# Editing an antibody against a DUF2218 protein

The target is a DUF2218 domain-containing protein from Catenulispora.

Target sequence (residues named without a prefix): MPTAEGHVPTDRASRYLQQLCSHASRMRHVGIGIGHAAHRGPSVEATSDSTGRITRGSARCDLTASPTALVLHVTADDEEQLRALQEAVTRTLERAGRRDGLKVVWE

Starting antibody Fv (heavy chain H: and light chain L:, each numbered sequentially): VH: QVQLVESGAEVKKPGSSVKVSCKASGGSFKYAGYSWVRQAPGRGLEWMGRFYPLPGTANYAQNFPGRVTITADKSTSTVYMELRSLTSDDTAVYYCARPGDSIDRVVWGQGTMVTVSS VL: AIRMTQSPSTLSASVGDRVTITCRASQTVDDYLAWYQQKPGKAPKLLIYDASNLASGVPSRFSGSGSGTEFTLTISSLQPDDFATYYCQQSDDGLRPTFGQGTRLEIK

Backbone model:
């Protein structure tokens, strides 16, 4: 399975994680995918005070807030889904973090 | 635990420059933001700028136009602040700071006194 | 840059007093506000983050409140260890955080 790791350097990673989970919760789309997860909109959930998960079809991004960065771990069934979720997460975080000048750095 | 150790006190002439170092230990170097804050004798704190080793970008306060450069050397886990075109108004203690091991901690260097006199 | 103005600039008080220090921002900073304590010859120490969250190891007599443009730091019963200078700092503009000018708390 293709994977990617990214970092978002910031001293308020936990705050961005909480904001992301709160916003997605209010805008969660109700998917109807009878046996077809790839057409469902992304879901975002906090899995603890400092962890969260974004799911889109077979692609998943695990988020971990540290004191210095928001850490991103993406897995997907193929490179196209991997790249698509990386791009979506990058756009979302850099837009939300415009006042801090957030940058997602993929390794 | 994270520690920051700064270079020793400096005495400088007006018009020259100073480069203060800040050596980090006890934590991840490349993901933290490193800030420089100065304090003139008897005065308040003044934020100067911040550098992120990853991705290698800096942000500077507007009241030091073109005079401050913050850099880092990852091989030595050291951040540097260079202040150019010194005047007596730049006499101050210069602190480096970064986030600690938890969300509610900030780690500071011990401060570096820079004295600018003719 | 966002200007942070503290009042008063100097405050004289006695052990046991309730003390309030205020910080005003030139524009909204939501709750992106921190309070620092500094003693002579020492680096600043974080007391409060995100306007109202007490940092670990800070005594519960310290509290912060406010949002937007108006913020307060309160010490409910002043102790000898609390005589220091206090600074607010906004980080709503995370590219250019700014400090207030400071409030010096002196023993009366």
């Amino acid at each position: 399975m293709p994977t990617a790791e990214g970092h978002v350097p910031t001293d308020r990673a936990s705050r961005y994680l909480q904001q992301l989970c709160s916003h997605a919760s209010r805008m969660r789309h109700v998917g109807i995918g009878i046996g077809h997860a790839a057409h469902r909109g992304p879901s975002v959930e906090a899995t603890s005070d400092s962890t969260g998960r974004i799911t889109r079809g077979s692609a998943r991004c695990d988020l971990t807030a540290s004191p210095t960065a928001l850490v991103l771990h993406v897995t997907a069934d193929d490179e196209e889904q991997l790249r698509a979720l990386q791009e979506a997460v990058t756009r979302t975080l850099e837009r939300a973090g415009r006042r801090d000048g957030l940058k997602v750095v993929w390794e | 635990q994270v520690q920051l150790v700064e270079s020793g006190a400096e005495v400088k002439k007006p018009g020259s420059s100073v480069k203060v170092s800040c050596k980090a230990s006890g934590g991840s170097f490349k993901y933290a933001g490193y800030s420089w804050v100065r304090q003139a004798p008897g005065r308040g704190l003044e934020w100067m700028g911040r550098f992120y080793p990853l991705p290698g970008t800096a942000n500077y306060a507007q009241n030091f136009p073109g005079r401050v450069t913050i850099t880092a050397d990852k091989s030595t886990s050291t951040v540097y602040m260079e202040l150019r075109s010194l005047t007596s108004d730049d006499t101050a203690v210069y602190y480096c700071a970064r986030p600690g091991d938890s969300i509610d901690r900030v780690v500071w260097g011990q401060g570096t006194m820079v004295t600018v006199s003719s | 840059a966002i200007r942070m103005t503290q009042s008063p600039s100097t405050l004289s008080a006695s052990v046991g007093d309730r003390v309030t220090i205020t910080c005003r921002a030139s524009q909204t900073v939501d709750d992106y506000l921190a309070w620092y304590q500094q003693k002579p010859g020492k680096a600043p120490k974080l007391l409060i983050y995100d306007a109202s969250n007490l940092a670990s190891g800070v005594p519960s007599r310290f509290s912060g409140s406010g949002s937007g443009t108006e913020f307060t730091l309160t010490i409910s019963s002043l102790q000898p260890d609390d005589f220091a200078t206090y600074y607010c700092q906004q980080s709503d503009d995370g590219l250019r955080p700014t400090f207030g000018q400071g409030t010096r708390l002196e023993i009366k």

Every structure and binding outcome here is computed, and nothing was measured.

## 1. H:Y31, H:D101 and L:S91

The first variant makes H:Y31->W, H:D101->M and L:S91->E, and in silico it falls far short of the starting design, which remains the reference.

In the reference, H:Y31 in CDR-H1 rests against the target's H7 and hydrogen bonds to it, L:S91 in CDR-L3 hydrogen bonds to R12, and H:D101 only grazes P67. Tryptophan and glutamate may be too large for these hydrogen-bonding sites, but the variant has no reliable predicted pose to show which edit matters.

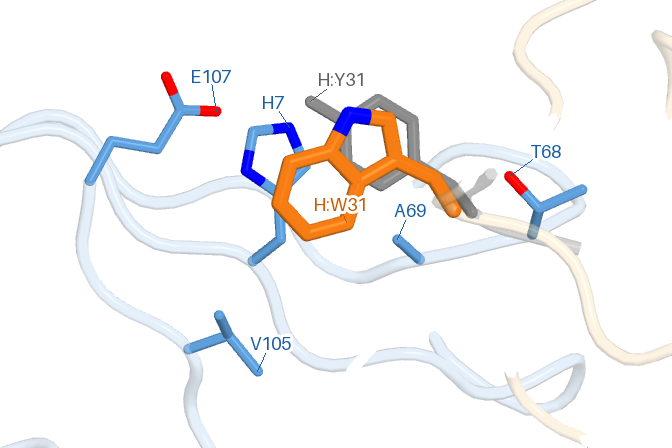
H:Y31->W near target H7, T68 and E107, with the old side chain gray, the new one orange and target residues blue. Throughout, dashed lines are the polar contacts of just the one model drawn; a bond that most other predictions lack is treated as absent in the text.

## 2. H:I103, H:R105 and L:D92

Together, H:I103->L, H:R105->S and L:D92->G are predicted to be very helpful, and this variant becomes the reference.

In CDR-H3, H:I103 only brushes S14 and P67, whereas leucine, which branches farther from the backbone, settles against S66 and P67. L:G92 trades the aspartate's salt bridge with R99 for a backbone hydrogen bond to the same residue. Position H:105 has no lasting contact either way, and L:D50 gains packing against R15. Better fit may outweigh the lost charge pair, though no single edit can take the credit.

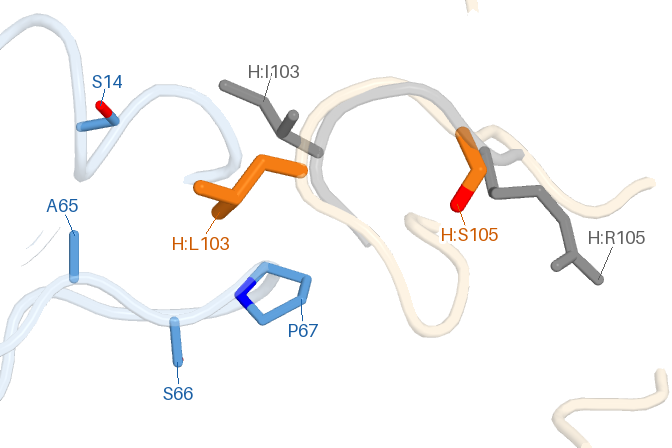
H:I103->L and H:R105->S, with target S14, A65, S66 and P67.

## 3. H:A58, H:S102 and H:V106

With H:A58->T, H:S102->K and H:V106->I, the variant outperforms the reference in silico, and all three edits carry forward.

The contacts do not explain the gain. Neither H:58 nor H:106 touches the target consistently, before or after, and H:K102 skims P67 just as the serine does.

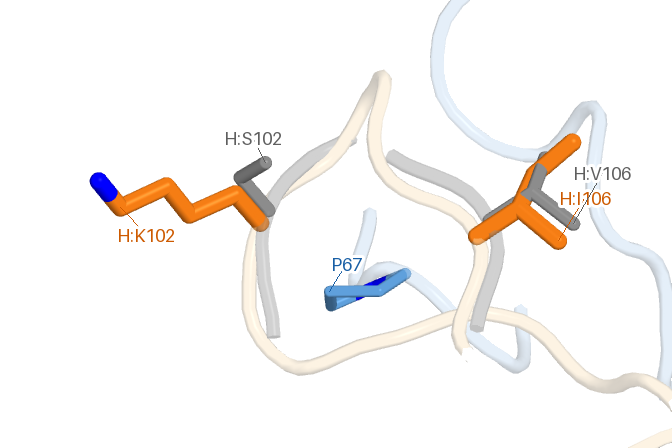
H:S102->K and H:V106->I, with target P67.

## 4. H:A32, L:D31 and L:Y32

The edits H:A32->S, L:D31->Q and L:Y32->E are predicted to be very harmful and are dropped.

In the reference's CDR-L1, L:D31 forms a salt bridge with the helical R15. Next door, L:Y32 lies against R12, R15 and R99 and hydrogen bonds to R15, while H:A32 sits against T68. The variant cannot be placed with confidence. Glutamate complements arginine's charge, but it probably cannot replace the broad surface of an aromatic ring, and glutamine gives up the neighboring salt bridge.

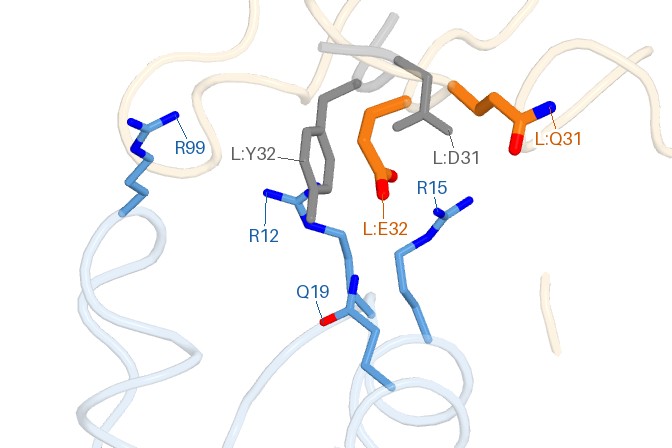
L:Y32->E and L:D31->Q, with target R12, R15, Q19 and R99.

## 5. H:A32, H:K102 and L:D93

Combining H:A32->L, H:K102->Q and L:D93->E underperforms badly in silico, so the reference stands.

Of the original residues, only H:A32 is well seated, against T68. H:K102 and L:D93 lie at the fringes of P67 and R99, respectively. Leucine might crowd a space suited to alanine's methyl group, although without a dependable pose that is a guess.

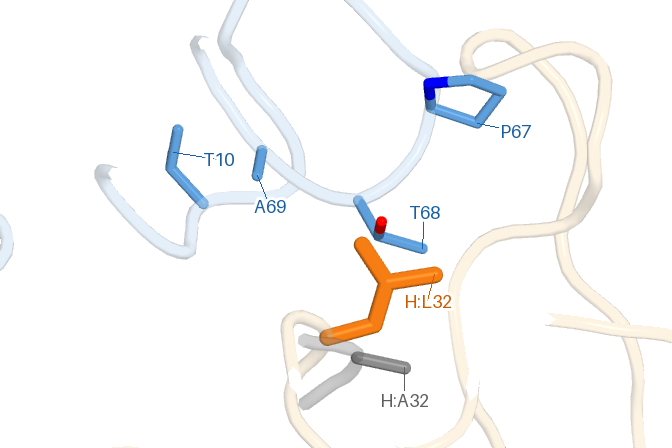
H:A32->L laid onto the reference pose, with target T10, P67, T68 and A69.

## 6. H:Y31, H:P99 and L:G94

Next come H:Y31->T, H:P99->L and L:G94->Y, a set predicted to do great harm and left behind.

In the current reference, H:Y31 hydrogen bonds to H7 and E107, H:P99 leans on T68, and L:G94 bonds backbone to backbone with R99. No convincing pose emerges for the variant. Each edit is a plausible cause: threonine lacks tyrosine's reach, leucine loses proline's rigidity, and tyrosine may not adopt glycine's backbone shape.

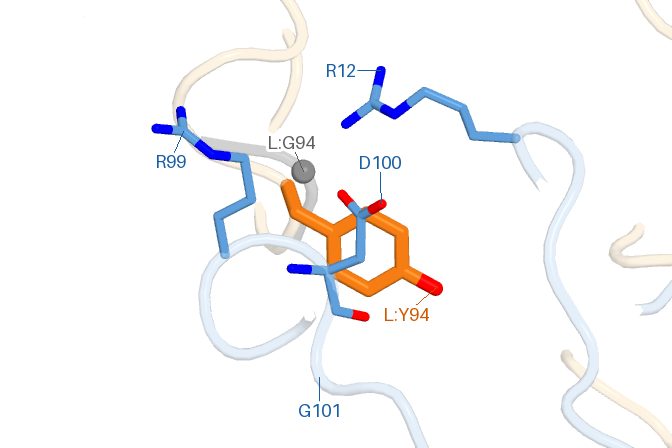
L:G94->Y laid onto the reference pose, with target R12, R99, D100 and G101.

## 7. H:L103, L:Y32 and L:D93

A variant carrying H:L103->W, L:Y32->F and L:D93->L underperforms by a wide margin in silico and is discarded.

Tryptophan keeps leucine's contacts with S66 and P67 and adds S14 and A65, while L:L95 picks up G101. However, L:F32 lacks tyrosine's hydroxyl and loses the hydrogen bond to R15, along with the packing against R99. L:G92 also loses its bond to R99, and L:93 stays peripheral. The added packing apparently cannot make up for the losses around the arginines.

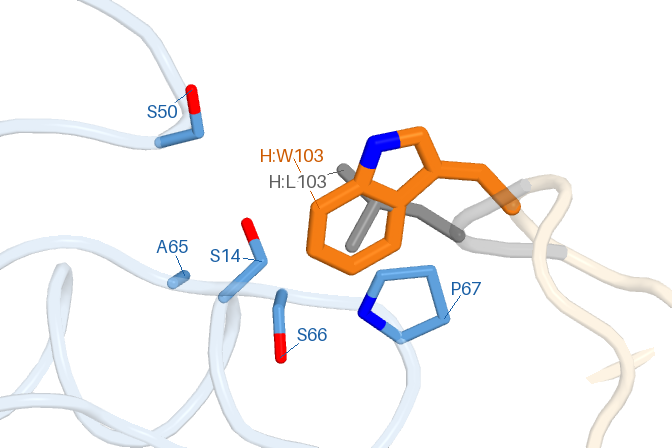
H:L103->W, with target S14, A65, S66 and P67.

## 8. H:Y52, H:L103 and L:D93

The prediction for H:Y52->N, H:L103->M and L:D93->L is strongly harmful, and none is kept.

In the reference, H:Y52 in CDR-H2 covers P9 and T10, H:L103 meets S66 and P67, and L:D93 hardly reaches R99. Aromatic rings pair well with proline, so the small, polar asparagine is a reasonable suspect. The variant's placement is too uncertain to confirm this.

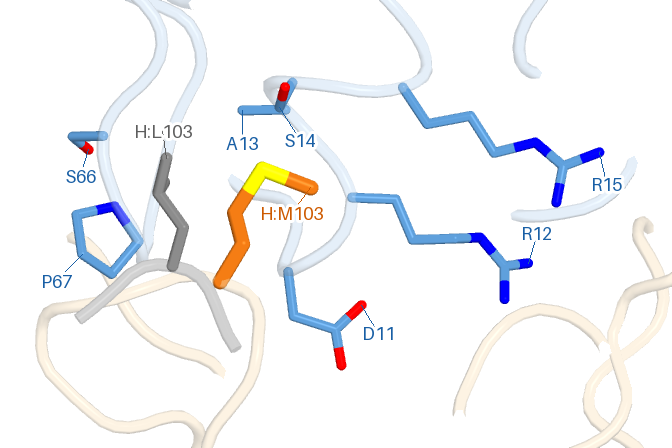
H:L103->M laid onto the reference pose, with target residues including S14, S66 and P67.

## 9. H:Y31, L:S91 and L:L95

This variant makes H:Y31->H, L:S91->T and L:L95->M. It greatly underperforms in silico, leaving the reference unchanged.

Most contacts survive. Threonine keeps serine's hydrogen bonds to R12, and methionine keeps the backbone bond to R99 and the packing against D100 while adding G101. The new histidine still touches target H7 and bonds to E107, but the hydrogen bond to H7 disappears, as does the contact of H:Y52 with T10. These losses may contribute, yet they hardly explain so large a drop.

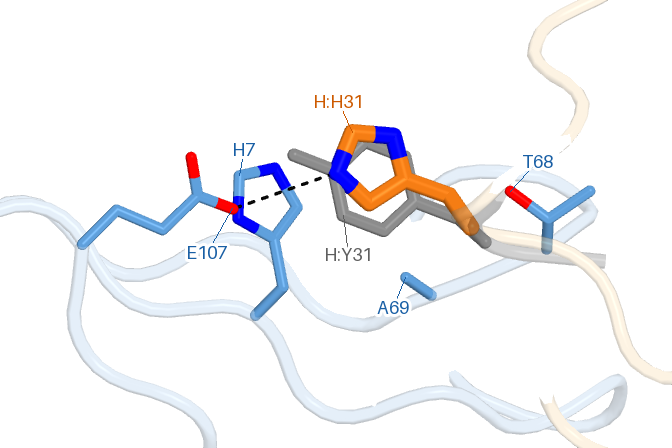
H:Y31->H, with target H7, T68, A69 and E107.

## 10. H:Y52, H:L54 and H:P55

In CDR-H2, H:Y52->N, H:L54->V and H:P55->Y are jointly predicted to be very harmful, and the reference holds.

The original loop sets H:Y52 against P9 and T10, H:L54 against V105, and H:P55 against K103. The edited antibody finds no trustworthy pose. Variant 8 shares H:Y52->N and the same result, which suggests the ring matters, though neither variant isolates it.

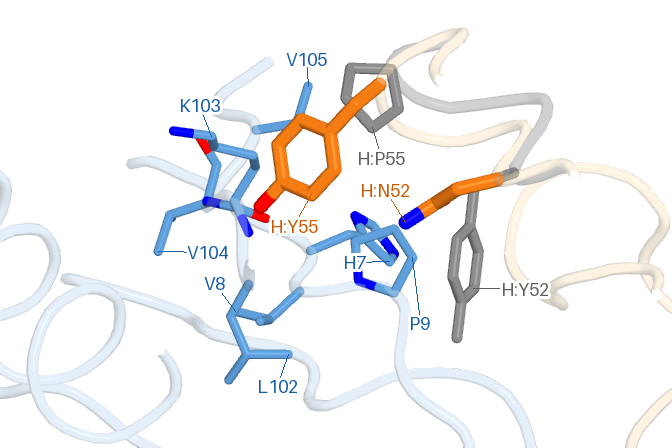
H:P55->Y and H:Y52->N laid onto the reference pose, with target residues including P9, K103 and V105.

## 11. H:L54, L:S91 and L:D93

With H:L54->A, L:S91->I and L:D93->T, the design heavily underperforms in silico and is set aside.

Alanine scarcely reaches V105, where leucine makes solid contact. Isoleucine has no hydroxyl, and L:91 goes from hydrogen bonding with R12 to merely grazing it. L:93 remains marginal, and H:P55 gains contact with P9. The loss at V105, at R12 or at both could account for the decline.

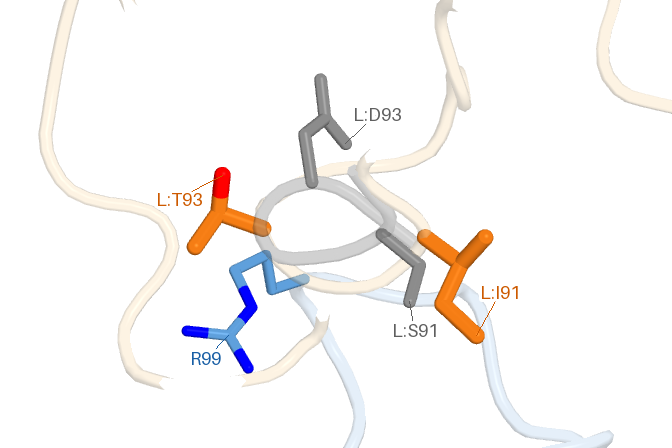
L:S91->I and L:D93->T near target R99, with the old binder laid onto the new pose.

## 12. H:P99, H:G100 and L:D31

Making H:P99->T, H:G100->D and L:D31->T is predicted to be severely harmful, so the reference stays.

Beforehand, H:P99 contacts T68, H:G100 brushes P67, and L:D31 pairs with R15. Afterward, no pose is reliable. Replacing adjacent proline and glycine residues may reshape CDR-H3, and threonine cannot supply the charge for a salt bridge.

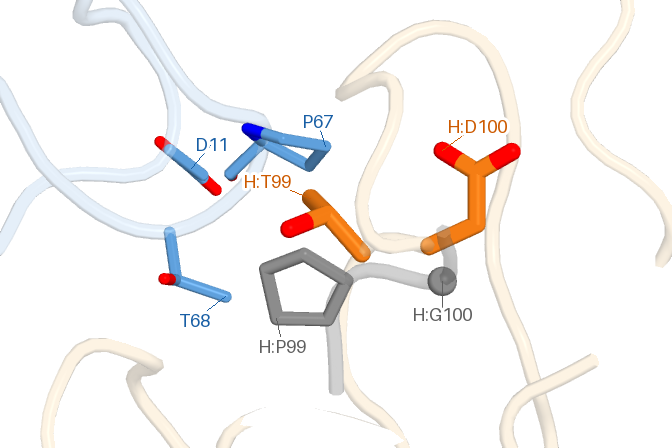
H:P99->T and H:G100->D laid onto the reference pose, with target D11, P67 and T68.

## 13. H:R50, H:P55 and L:D50

The trio H:R50->E, H:P55->D and L:D50->R underperforms sharply in silico and is not retained.

In the reference, L:D50 in CDR-L2 lies against R15 and forms a salt bridge with it, H:P55 meets K103, and H:R50 just reaches D100. An arginine facing R15 would likely turn attraction into repulsion. The variant has no credible pose, though, and the other edits may contribute.

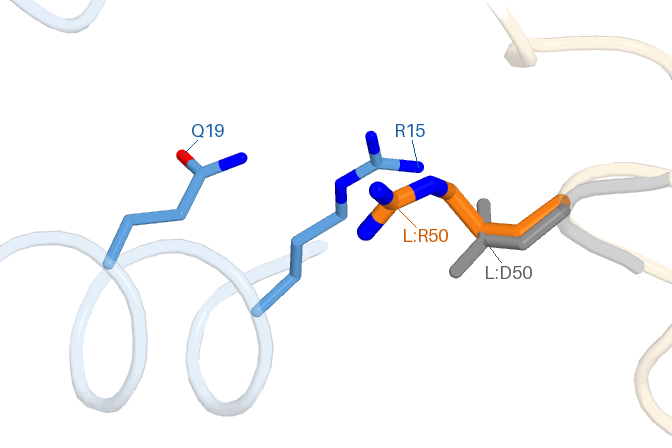
L:D50->R laid onto the reference pose, with target R15 and Q19.

## 14. L:D50

On its own, L:D50->N is predicted to be harmful, and the aspartate stays.

Asparagine is nearly the same shape and still rests against R15, but a neutral hydrogen bond replaces the salt bridge. Because the edit is isolated, it points to the negative charge itself as useful here.

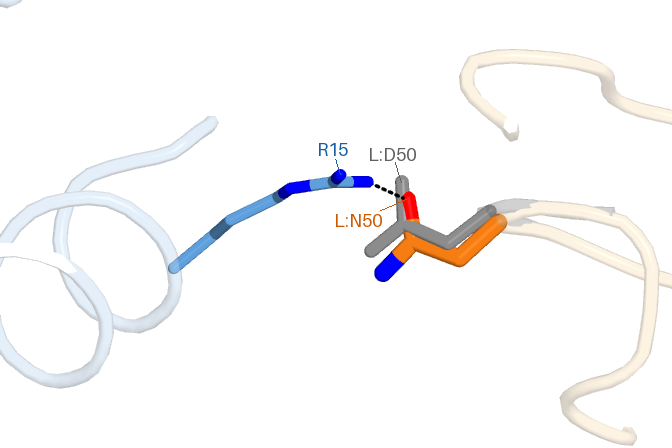
L:D50->N beside target R15.

## 15. H:L54

The single edit H:L54->V outperforms the reference in silico and is carried forward.

Both side chains nestle against V105, in a target loop, so the contacts do not reveal the reason. Valine may fit this hydrophobic spot more neatly while keeping the reach that alanine lacks in variant 11. The result also suggests that variant 10 suffers from its other edits, or from the combination.

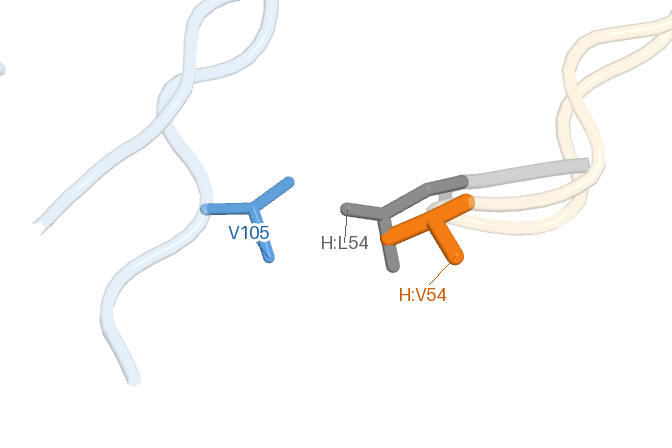
H:L54->V beside target V105.

## 16. L:D31

Introducing L:D31->W is predicted to be harmful, so the reference is kept.

Tryptophan lies against R15, but the aspartate's salt bridge is gone. As at L:50, contact with this arginine seems to be worth less without the opposite charge.

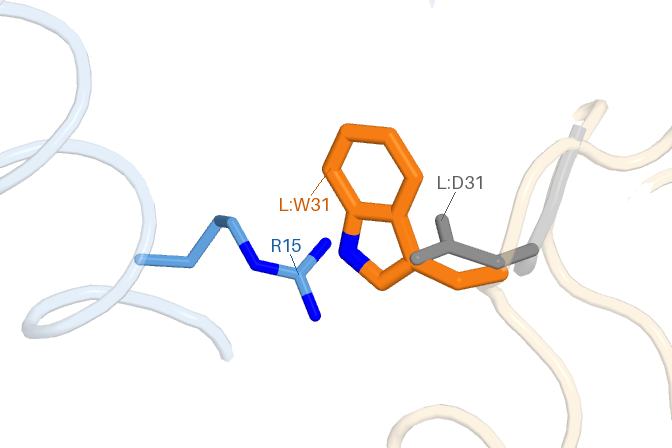
L:D31->W beside target R15.

## The resulting design

The best design is variant 15, which far outperforms the start in silico and has a confidently predicted interface. It carries H:I103->L, H:R105->S and L:D92->G from variant 2, H:A58->T, H:S102->K and H:V106->I from variant 3, and H:L54->V.

Final sequence: VH: QVQLVESGAEVKKPGSSVKVSCKASGGSFKYAGYSWVRQAPGRGLEWMGRFYPVPGTTNYAQNFPGRVTITADKSTSTVYMELRSLTSDDTAVYYCARPGDKLDSIVWGQGTMVTVSS VL: AIRMTQSPSTLSASVGDRVTITCRASQTVDDYLAWYQQKPGKAPKLLIYDASNLASGVPSRFSGSGSGTEFTLTISSLQPDDFATYYCQQSGDGLRPTFGQGTRLEIK

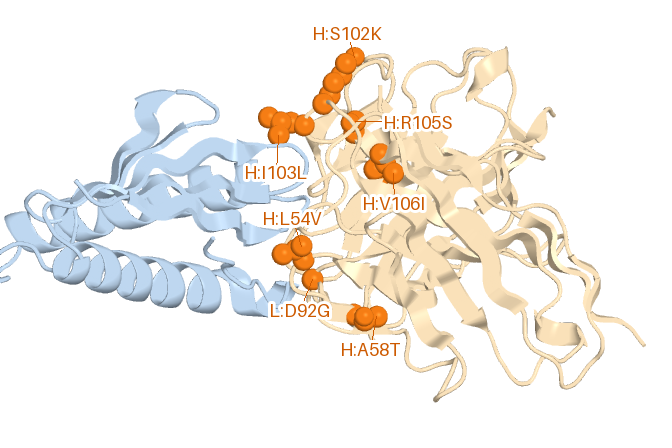
The final complex, with the target pale blue, the binder pale orange and side chains that differ from the start as orange spheres.

## What this target wants

The predictions favor a light chain that surrounds the target's arginines. R15 prefers negative charge at L:D31 and L:D50, each supported by a single edit. L:Y32 offers a ring to R12, R15 and R99 and a hydrogen bond to R15, while the small, polar L:S91 bonds to R12. R99 is held by the backbone of L:G92, L:G94 and L:L95 and, in the final model, by a salt bridge from L:D30.

On the heavy chain, they favor well-sized packing groups: tyrosines at H:31 for target H7 and E107 and at H:52 for P9 and T10, valine at H:54 for V105, and leucine at H:103 for S66 and P67. The compact H:A32 and H:P99 meet T68, and H:P55 meets K103 and V105. Only the valine is tested alone, so the other preferences are tentative.

The predictions argue against removing or reversing the charge facing R15. Less directly, they disfavor replacing the interface tyrosines or putting bulky residues at the small alanine, serine and glycine contact sites. Extra packing that comes at the cost of salt bridges or hydrogen bonds is not enough, by itself, to improve predicted binding.